# Side-chain replacements in a minibinder against a DUF4286 family protein

The target is a DUF4286 family protein from a Dehalococcoidia bacterium.

Target sequence: MAAKQSYLWLVWTRCAPELEAEFNKWYDEVHIPMLTRDGHIVSVRRLKLSGLVESPQPPYLAIYEFKDEATFKLWLAGDALADARKEMKETWDGRDMEIKSRAFYAPVSHWG

Starting binder sequence: HKLTREEIVERFGINVLGDNDDAEKLLDKFTEEDFDELSRIEEEEGELQAKIYFGMKYLKYSN

Modelled complex:
């Protein structure tokens, strides 16, 4: 079994509770398809905070896997992301939804 | 050639950030070194590398 080497782009978000159904449907049916169309993203996982925390955290996390840092940079510069950002602004601008934080992590080690 | 602010917004606003107003906001945070480095990269390495640099700066100044 080959050792897993994952480069991860993490995006934390929140929205008003009454928008959650629409936000999650939009994310899965519109946003992810747009973000992934250029083939640079290996996989996407979306997670909801369980409440088991030591400190306040945003309630939603999207994890985007890339092959390496170079591929992530190509995605940052590409049309798929630019179009997705534009569509997101058109849909959500002025609404109670926020990106709270974003970070890119390189692999250090893997167990399992 | 040094890229002007107007050229940067035209070439990288919609095309990298999806919005020219967001590019203007980013450039309000650019230092002279940032402007110089973007121009150097575009000249010496090409437009793709300049787009990458611009996208990376957006992330830096948005956090």
């Amino acid at each position: 079994m080959a050792a897993k080497q994952s480069y991860l782009w993490l995006v934390w978000t929140r929205c008003a509770p009454e928008l959650e159904a629409e936000f999650n449907k939009w994310y899965d049916e519109v946003h992810i398809p747009m973000l992934t169309r250029d083939g640079h993203i290996v996989s996407v996982r979306r997670l909801k905070l369980s409440g088991l925390v030591e400190s306040p955290q945003p309630p939603y996390l999207a994890i985007y896997e890339f092959k390496d840092e170079a591929t992530f940079k190509l995605w940052l510069a590409g049309d798929a992301l630019a179009d997705a950002r534009k569509e997101m602004k058109e849909t959500w601008d002025g609404r109670d939804m926020e990106i709270k934080s974003r970070a890119f992590y390189a692999p250090v080690s893997h167990w399992g | 050639h040094k890229l002007t602010r107007e050229e940067i917004v035209e070439r990288f606003g919609i095309n990298v950030l999806g919005d020219n107003d967001d590019a203007e906001k980013l450039l309000d945070k650019f230092t002279e070194e940032d402007f110089d480095e973007l121009s150097r990269i575009e000249e010496e390495e090409g437009e793709l590398q300049a787009k990458i640099y611009f996208g990376m700066k957006y992330l830096k100044y948005s956090n």

All structures and effects on binding described here are computational predictions, not measurements.

## Design 1: L to Y at position 48

Binder L48, in helix 4, packs against target L74. With Y in its place, predicted binding is much weaker than for the starting binder, which remains the parent sequence. No reliable pose emerges, perhaps because the rigid aromatic ring is too bulky for this spot.

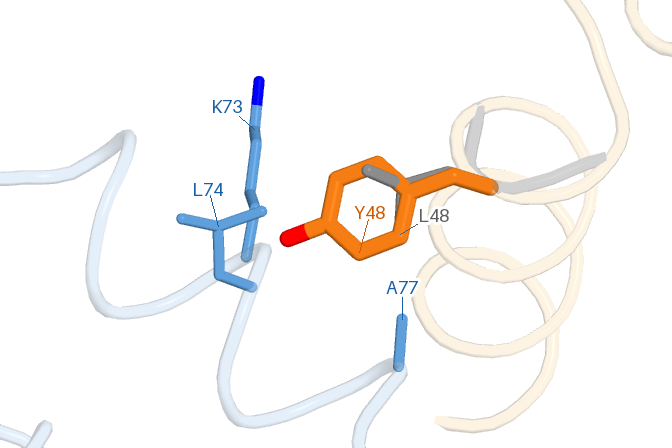
L to Y at position 48, overlaid on the parent pose near K73, L74 and A77, with the old side chain gray, the new one orange and target residues blue. Only one of the repeated predictions is pictured each time, with dashes for its possible hydrogen bonds; the text goes by what most predictions agree on, which may be fewer bonds.

## Design 2: D to Y at position 19, L to I at position 59

Binder loop residue D19 rests against target K89 and forms a salt bridge with it, while L59 in helix 4 packs against target W9, F72 and L76. If both replacements are made, the target is expected to find the binder a far looser partner. The complex cannot be placed confidently. Losing the charge pair or reshaping the hydrophobic contact could each be responsible.

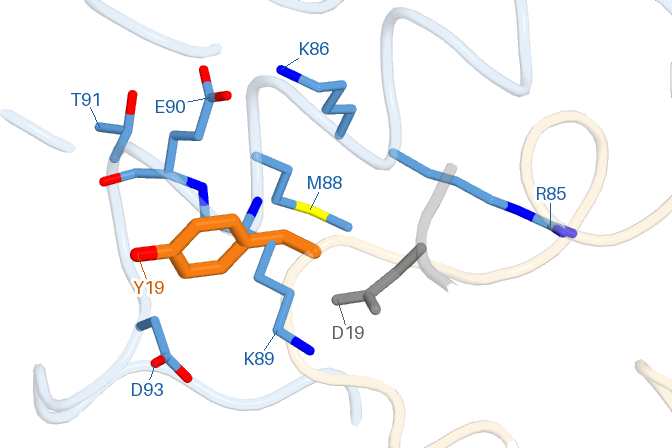
D to Y at position 19, overlaid on the parent pose near target R85, K86, K89 and E90.

## Design 3: L to I at position 59, S to M at position 62

In binder helix 4, L59 meets target W9, F72 and L76, and S62 only grazes target R102. Predicted binding deteriorates versus the parent sequence, and the pose is uncertain. Isoleucine branches closer to the backbone than leucine and may fit less well, but the methionine could also be the cause.

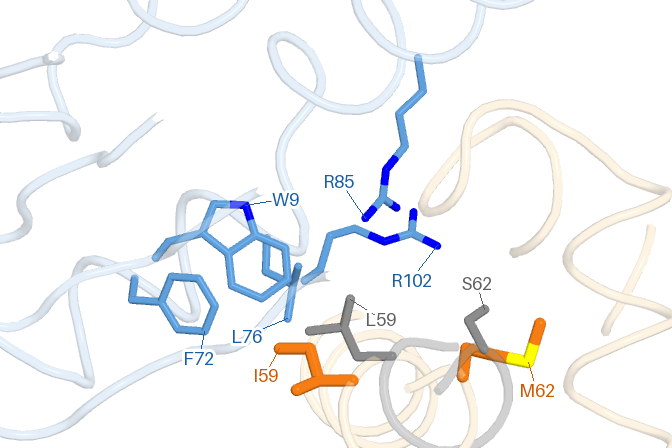
L to I at position 59 and S to M at position 62, with target W9, F72, L76 and R102.

## Design 4: I to V at position 52

Binder I52, in helix 4, packs against target K73. Following this replacement, the target is predicted to be bound less well than by the parent sequence. V52 still meets K73 and also touches A77, so the contacts do not explain the loss. The smaller side chain may simply bury less surface.

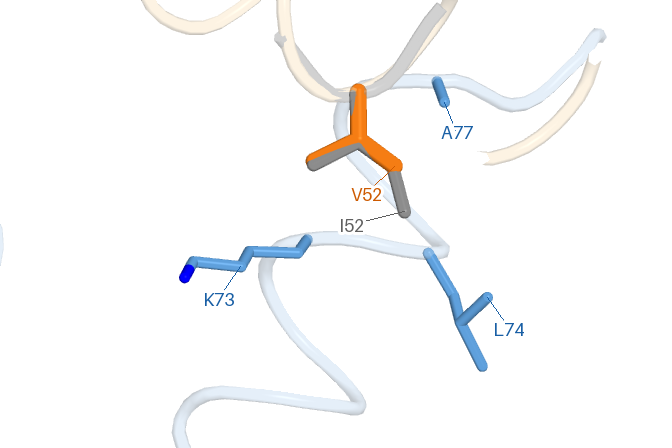
I to V at position 52, with target K73, L74 and A77.

## Design 5: K to R at position 51, Y to E at position 58

In binder helix 4, K51 lies against target A77 and Y58 against target R85. With both replacements in place, computed binding is stronger, and this design becomes the parent sequence.

R51 keeps the A77 packing, hydrogen bonds to that residue's backbone and forms a salt bridge with target D79. E58 forms salt bridges with target R85 and R102. Elsewhere, binder S62 gains a hydrogen bond to R102, and binder V16 loses its backbone hydrogen bond to R85. Matching the target's charges probably explains the gain, though neither replacement can be credited alone.

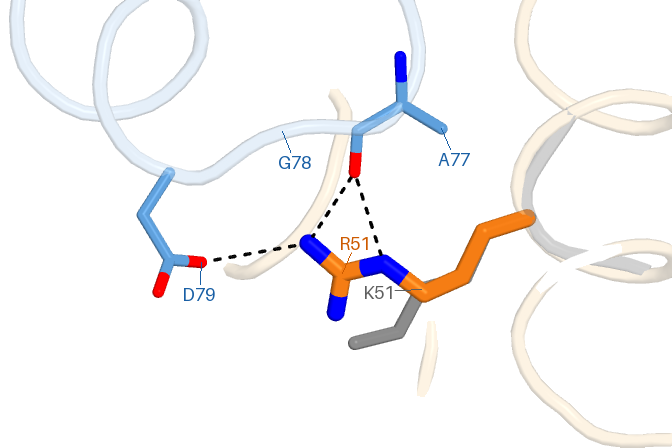
K to R at position 51, with target A77, G78 and D79.

## Design 6: D to Y at position 19

In the new parent sequence, binder loop residue D19 packs against target K89. With this replacement alone, the target is expected to find the binder a much looser partner, and no dependable pose appears. A small acid likely suits the neighboring lysine better than a large neutral ring. This replacement could by itself account for design 2.

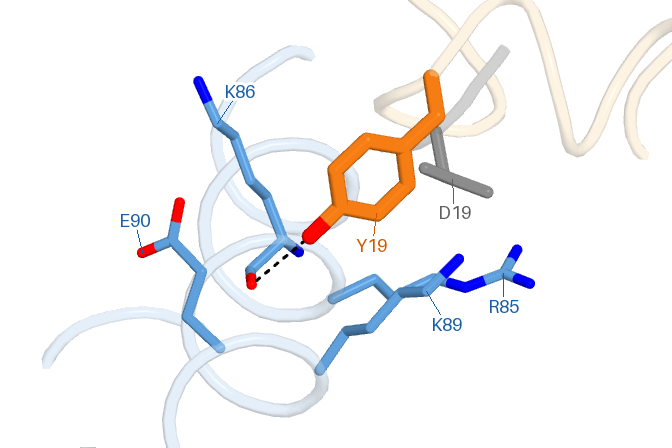
D to Y at position 19, with target R85, K86, K89 and E90.

## Design 7: N to P at position 15

Binder loop residue N15 makes only glancing contact with target G78, D79 and A82. Predicted binding deteriorates sharply versus the parent sequence. P15 brushes target A77, G78 and A82, and binder R51 no longer packs against A77. Proline restricts the backbone and lacks an amide hydrogen, so it may distort the loop and disturb nearby contacts.

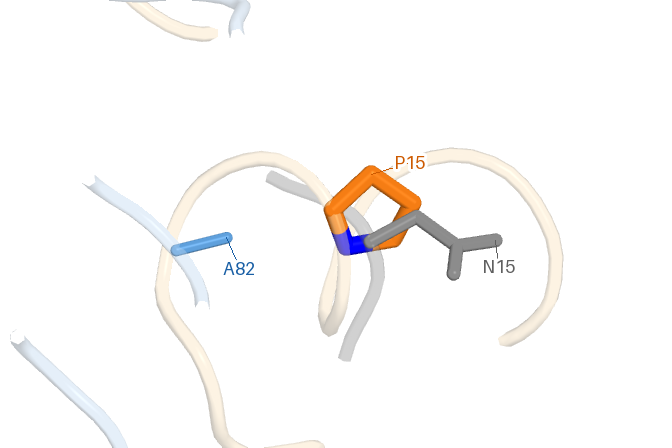
N to P at position 15, with target A82.

## Design 8: I to G at position 14, I to V at position 52

Binder loop residue I14 just reaches target A82, while I52 in helix 4 now packs against target K73 and A77. Following these replacements, the target is predicted to be bound far less well, with no trustworthy pose. The valine was already unfavorable in design 4, and glycine may add to the cost by loosening the loop.

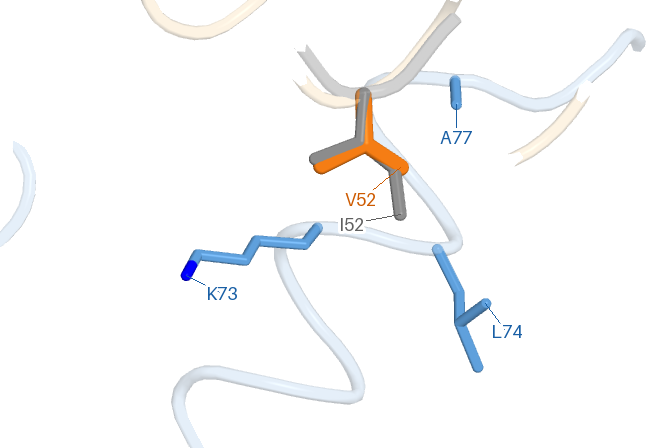
I to V at position 52, with target K73, L74 and A77.

## Design 9: L to Q at position 17, D to E at position 22

Binder loop residue L17 packs against target R85 and hydrogen bonds to it through the backbone. D22, in helix 2, forms a salt bridge with target K89. With both replacements in place, modelled binding is much weaker than for the parent sequence, and the pose is unresolved. Glutamine gives up hydrophobic character and glutamate extends the acid's reach, and either might upset this region.

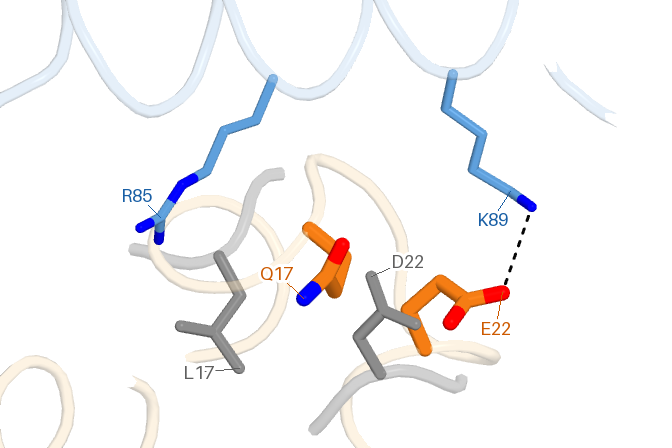
L to Q at position 17 and D to E at position 22, with target R85 and K89.

## Design 10: S to N at position 62

Binder S62, in helix 4, hydrogen bonds to target R102. If asparagine is introduced here, the target is expected to find the binder a tighter partner, so this design becomes the parent sequence. N62 itself hardly contacts R102, but binder N63 now packs against it. The benefit may be indirect, through better seating of the chain's end.

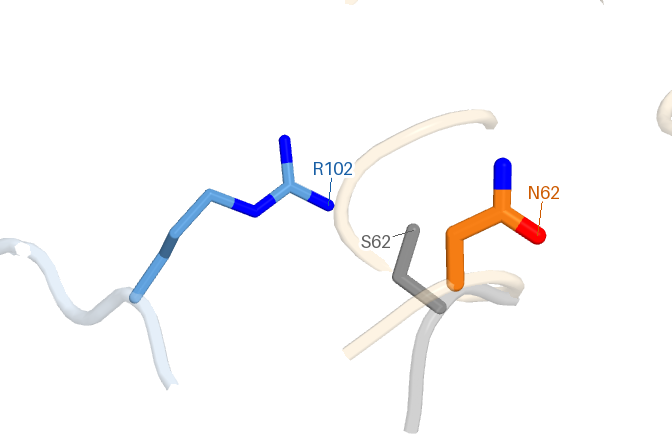
S to N at position 62, with target R102.

## Design 11: L to A at position 17, L to I at position 48

Binder loop residue L17 now only skims target R85, and L48 in helix 4 packs against target L74. Predicted binding falls far below that of the parent sequence. A17 still skims R85, while I48 makes only faint contact with L74 and A77. Isoleucine's early branch may spoil that packing, although alanine could also remove support from the loop.

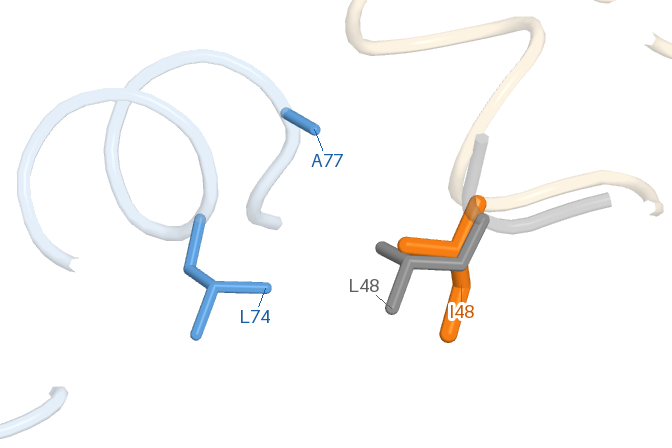
L to I at position 48, with target L74 and A77.

## Design 12: G to M at position 18, L to I at position 48

Binder loop residue G18 lightly touches target A82, R85 and K86, while helix 4's L48 rests on target L74. Following these replacements, the target is predicted to be bound much less well than by the parent sequence. No convincing pose forms. Methionine may crowd the target helix, but the isoleucine shared with design 11 is also a suspect.

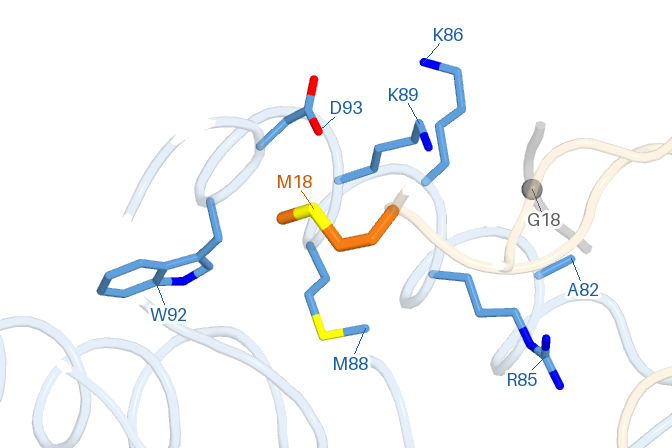
G to M at position 18, overlaid on the parent pose near target A82, R85, K86 and K89.

## Design 13: G to A at position 18, N to D at position 63

Binder G18 sits close to target A82, R85 and K86. N63, the binder's terminal residue, packs against target R102 and hydrogen bonds to its backbone. With both replacements in place, computed binding is far weaker, and the pose is unreliable. The loop may need glycine's flexibility. Alternatively, aspartate's side chain cannot donate a hydrogen bond as asparagine's can.

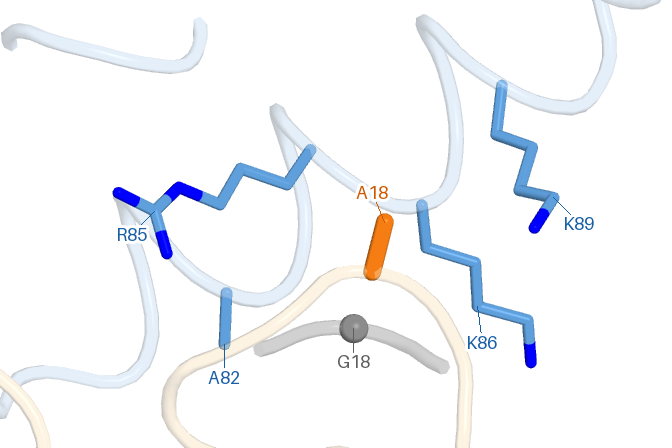
G to A at position 18, with target A82, R85, K86 and K89.

## Design 14: L to V at position 17, D to E at position 22

Binder loop residue L17 grazes target R85, and D22 in helix 2 pairs with target K89. If both are replaced, the target is expected to find the binder a far looser partner. V17 still grazes R85 and binder V16 regains its backbone hydrogen bond to it, but E22 has no stable target contact. The salt bridge may depend on aspartate's shorter reach, though the valine's effect cannot be separated out.

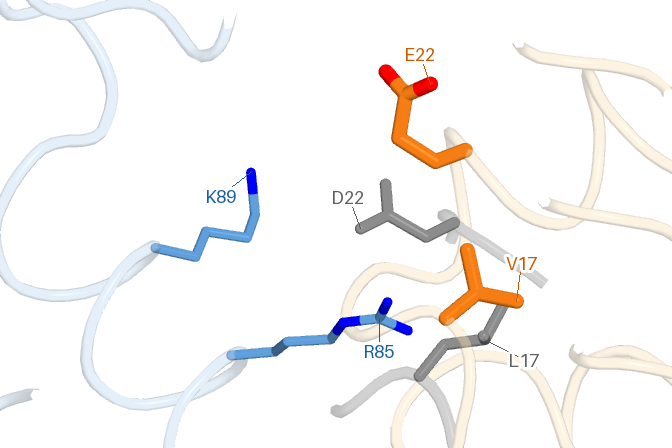
L to V at position 17 and D to E at position 22, with target R85 and K89.

## Design 15: N to D at position 20

Binder N20, in helix 2, has no persistent contact with the target. Predicted binding deteriorates versus the parent sequence. D20 makes no lasting contact either, so the interface offers no explanation. Another negative charge among binder D19, D21 and D22 might strain the local structure.

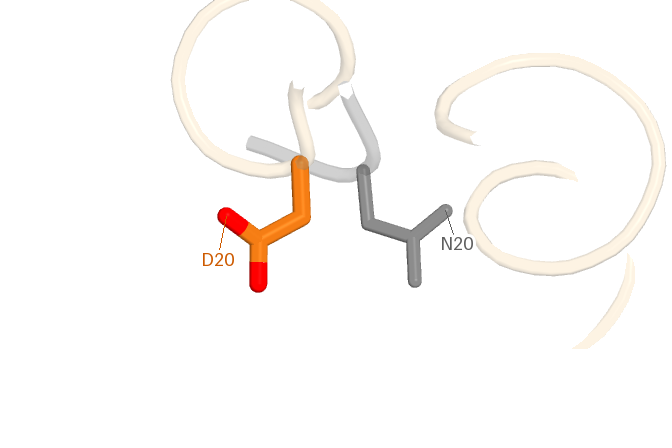
N to D at position 20, with no target residue close enough to be drawn.

## Design 16: V to I at position 16, G to W at position 18

In the binder loop, V16 brushes target L76, A82 and R85, and G18 brushes target A82, R85 and K86. Following these replacements, the target is predicted to be bound far less well, and no credible pose is found. Both add bulk where space may be scarce. Position 18 has now fared poorly with small and large side chains, though always alongside another replacement.

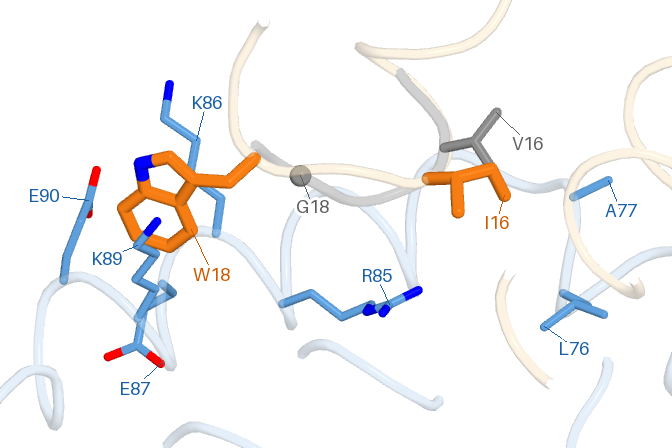
V to I at position 16 and G to W at position 18, overlaid on the parent pose near target L76, R85, K86 and K89.

## Design 17: R to H at position 51, M to W at position 56

In binder helix 4, R51 packs against target A77, hydrogen bonds to its backbone and pairs with target D79. M56 packs against target K73 and L76. With both replacements in place, modelled binding is much weaker than for the parent sequence, with no settled pose. Histidine, shorter and mostly neutral, probably cannot reproduce arginine's interactions, and tryptophan may be too large.

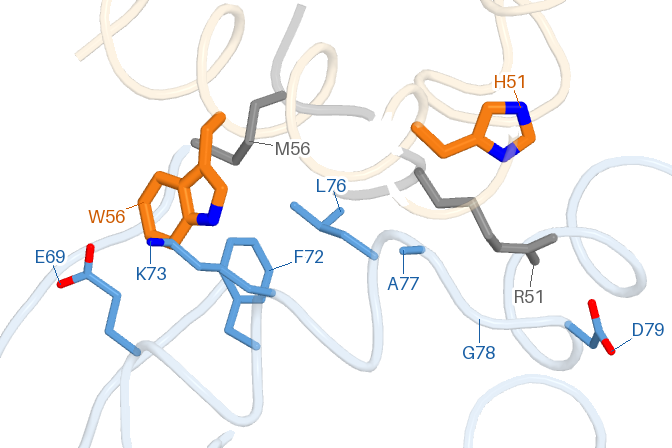
R to H at position 51 and M to W at position 56, with target K73, L76, A77 and D79.

## Design 18: L to Q at position 48, G to A at position 55

In binder helix 4, L48 rests against target L74, and G55 scarcely reaches target L76. If both replacements are made, the target is expected to find the binder a tighter partner, and they are kept.

Q48 preserves the L74 contact, and A55 packs against target L76 and A77, while binder M56 and L59 stop packing against L76. Alanine plausibly fills a small gap and steadies the helix. Glutamine, with no ring or early branch, may fit where tyrosine and isoleucine seem not to. Neither replacement is tested alone.

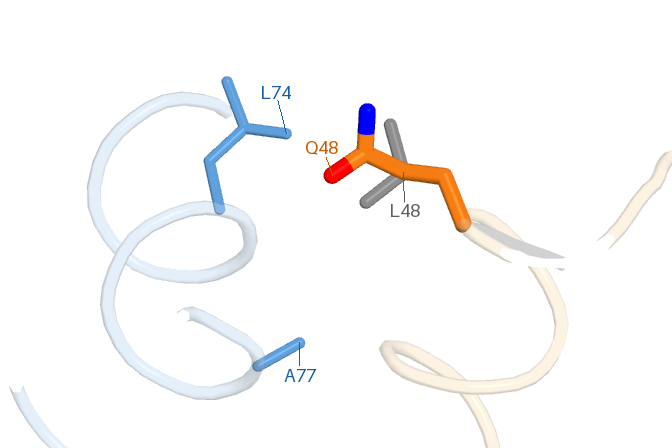
L to Q at position 48, with target L74 and A77.

## The final sequence

Design 18 is the best overall, with a confidently modelled interface and far stronger predicted binding than the starting binder. It carries L to Q at position 48, K to R at 51, G to A at 55, Y to E at 58 and S to N at 62.

Final binder sequence: HKLTREEIVERFGINVLGDNDDAEKLLDKFTEEDFDELSRIEEEEGEQQARIYFAMKELKYNN

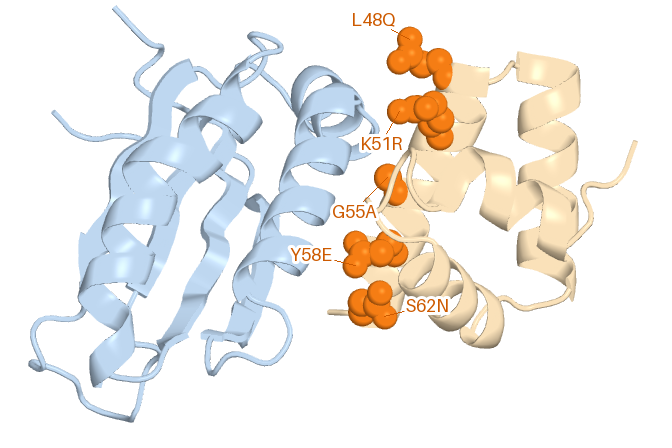
The whole final complex, with the target pale blue, the binder pale orange and side chains that differ from the start as orange spheres.

## What this target wants from a binder

The predictions favor a binder whose helix 4 packs closely against the target helix around K73 to A77. That means a flexible side chain such as Q48 on target L74, isoleucine rather than valine at position 52, and a small A55 against target L76 and A77. Binder M56 and L59 supply hydrophobic contact with target K73 and W9, respectively.

Around this patch, the predictions favor complementary charges: binder R51 for target D79, E58 for target R85 and R102, and the short acids D19 and D22 for target K89. At the chain's end, asparagine is preferred to serine at position 62, with N63 holding target R102.

Single replacements argue against tyrosine at binder positions 19 and 48, proline at 15 and aspartate at 20. Paired replacements give less certain warnings against isoleucine at 48 or 59, glutamate at 22, histidine at 51, tryptophan at 56 and aspartate at 63. Every design that alters the loop from positions 14 to 19 has much weaker predicted binding, so the predictions favor leaving it intact, including G18, even where its contacts are light.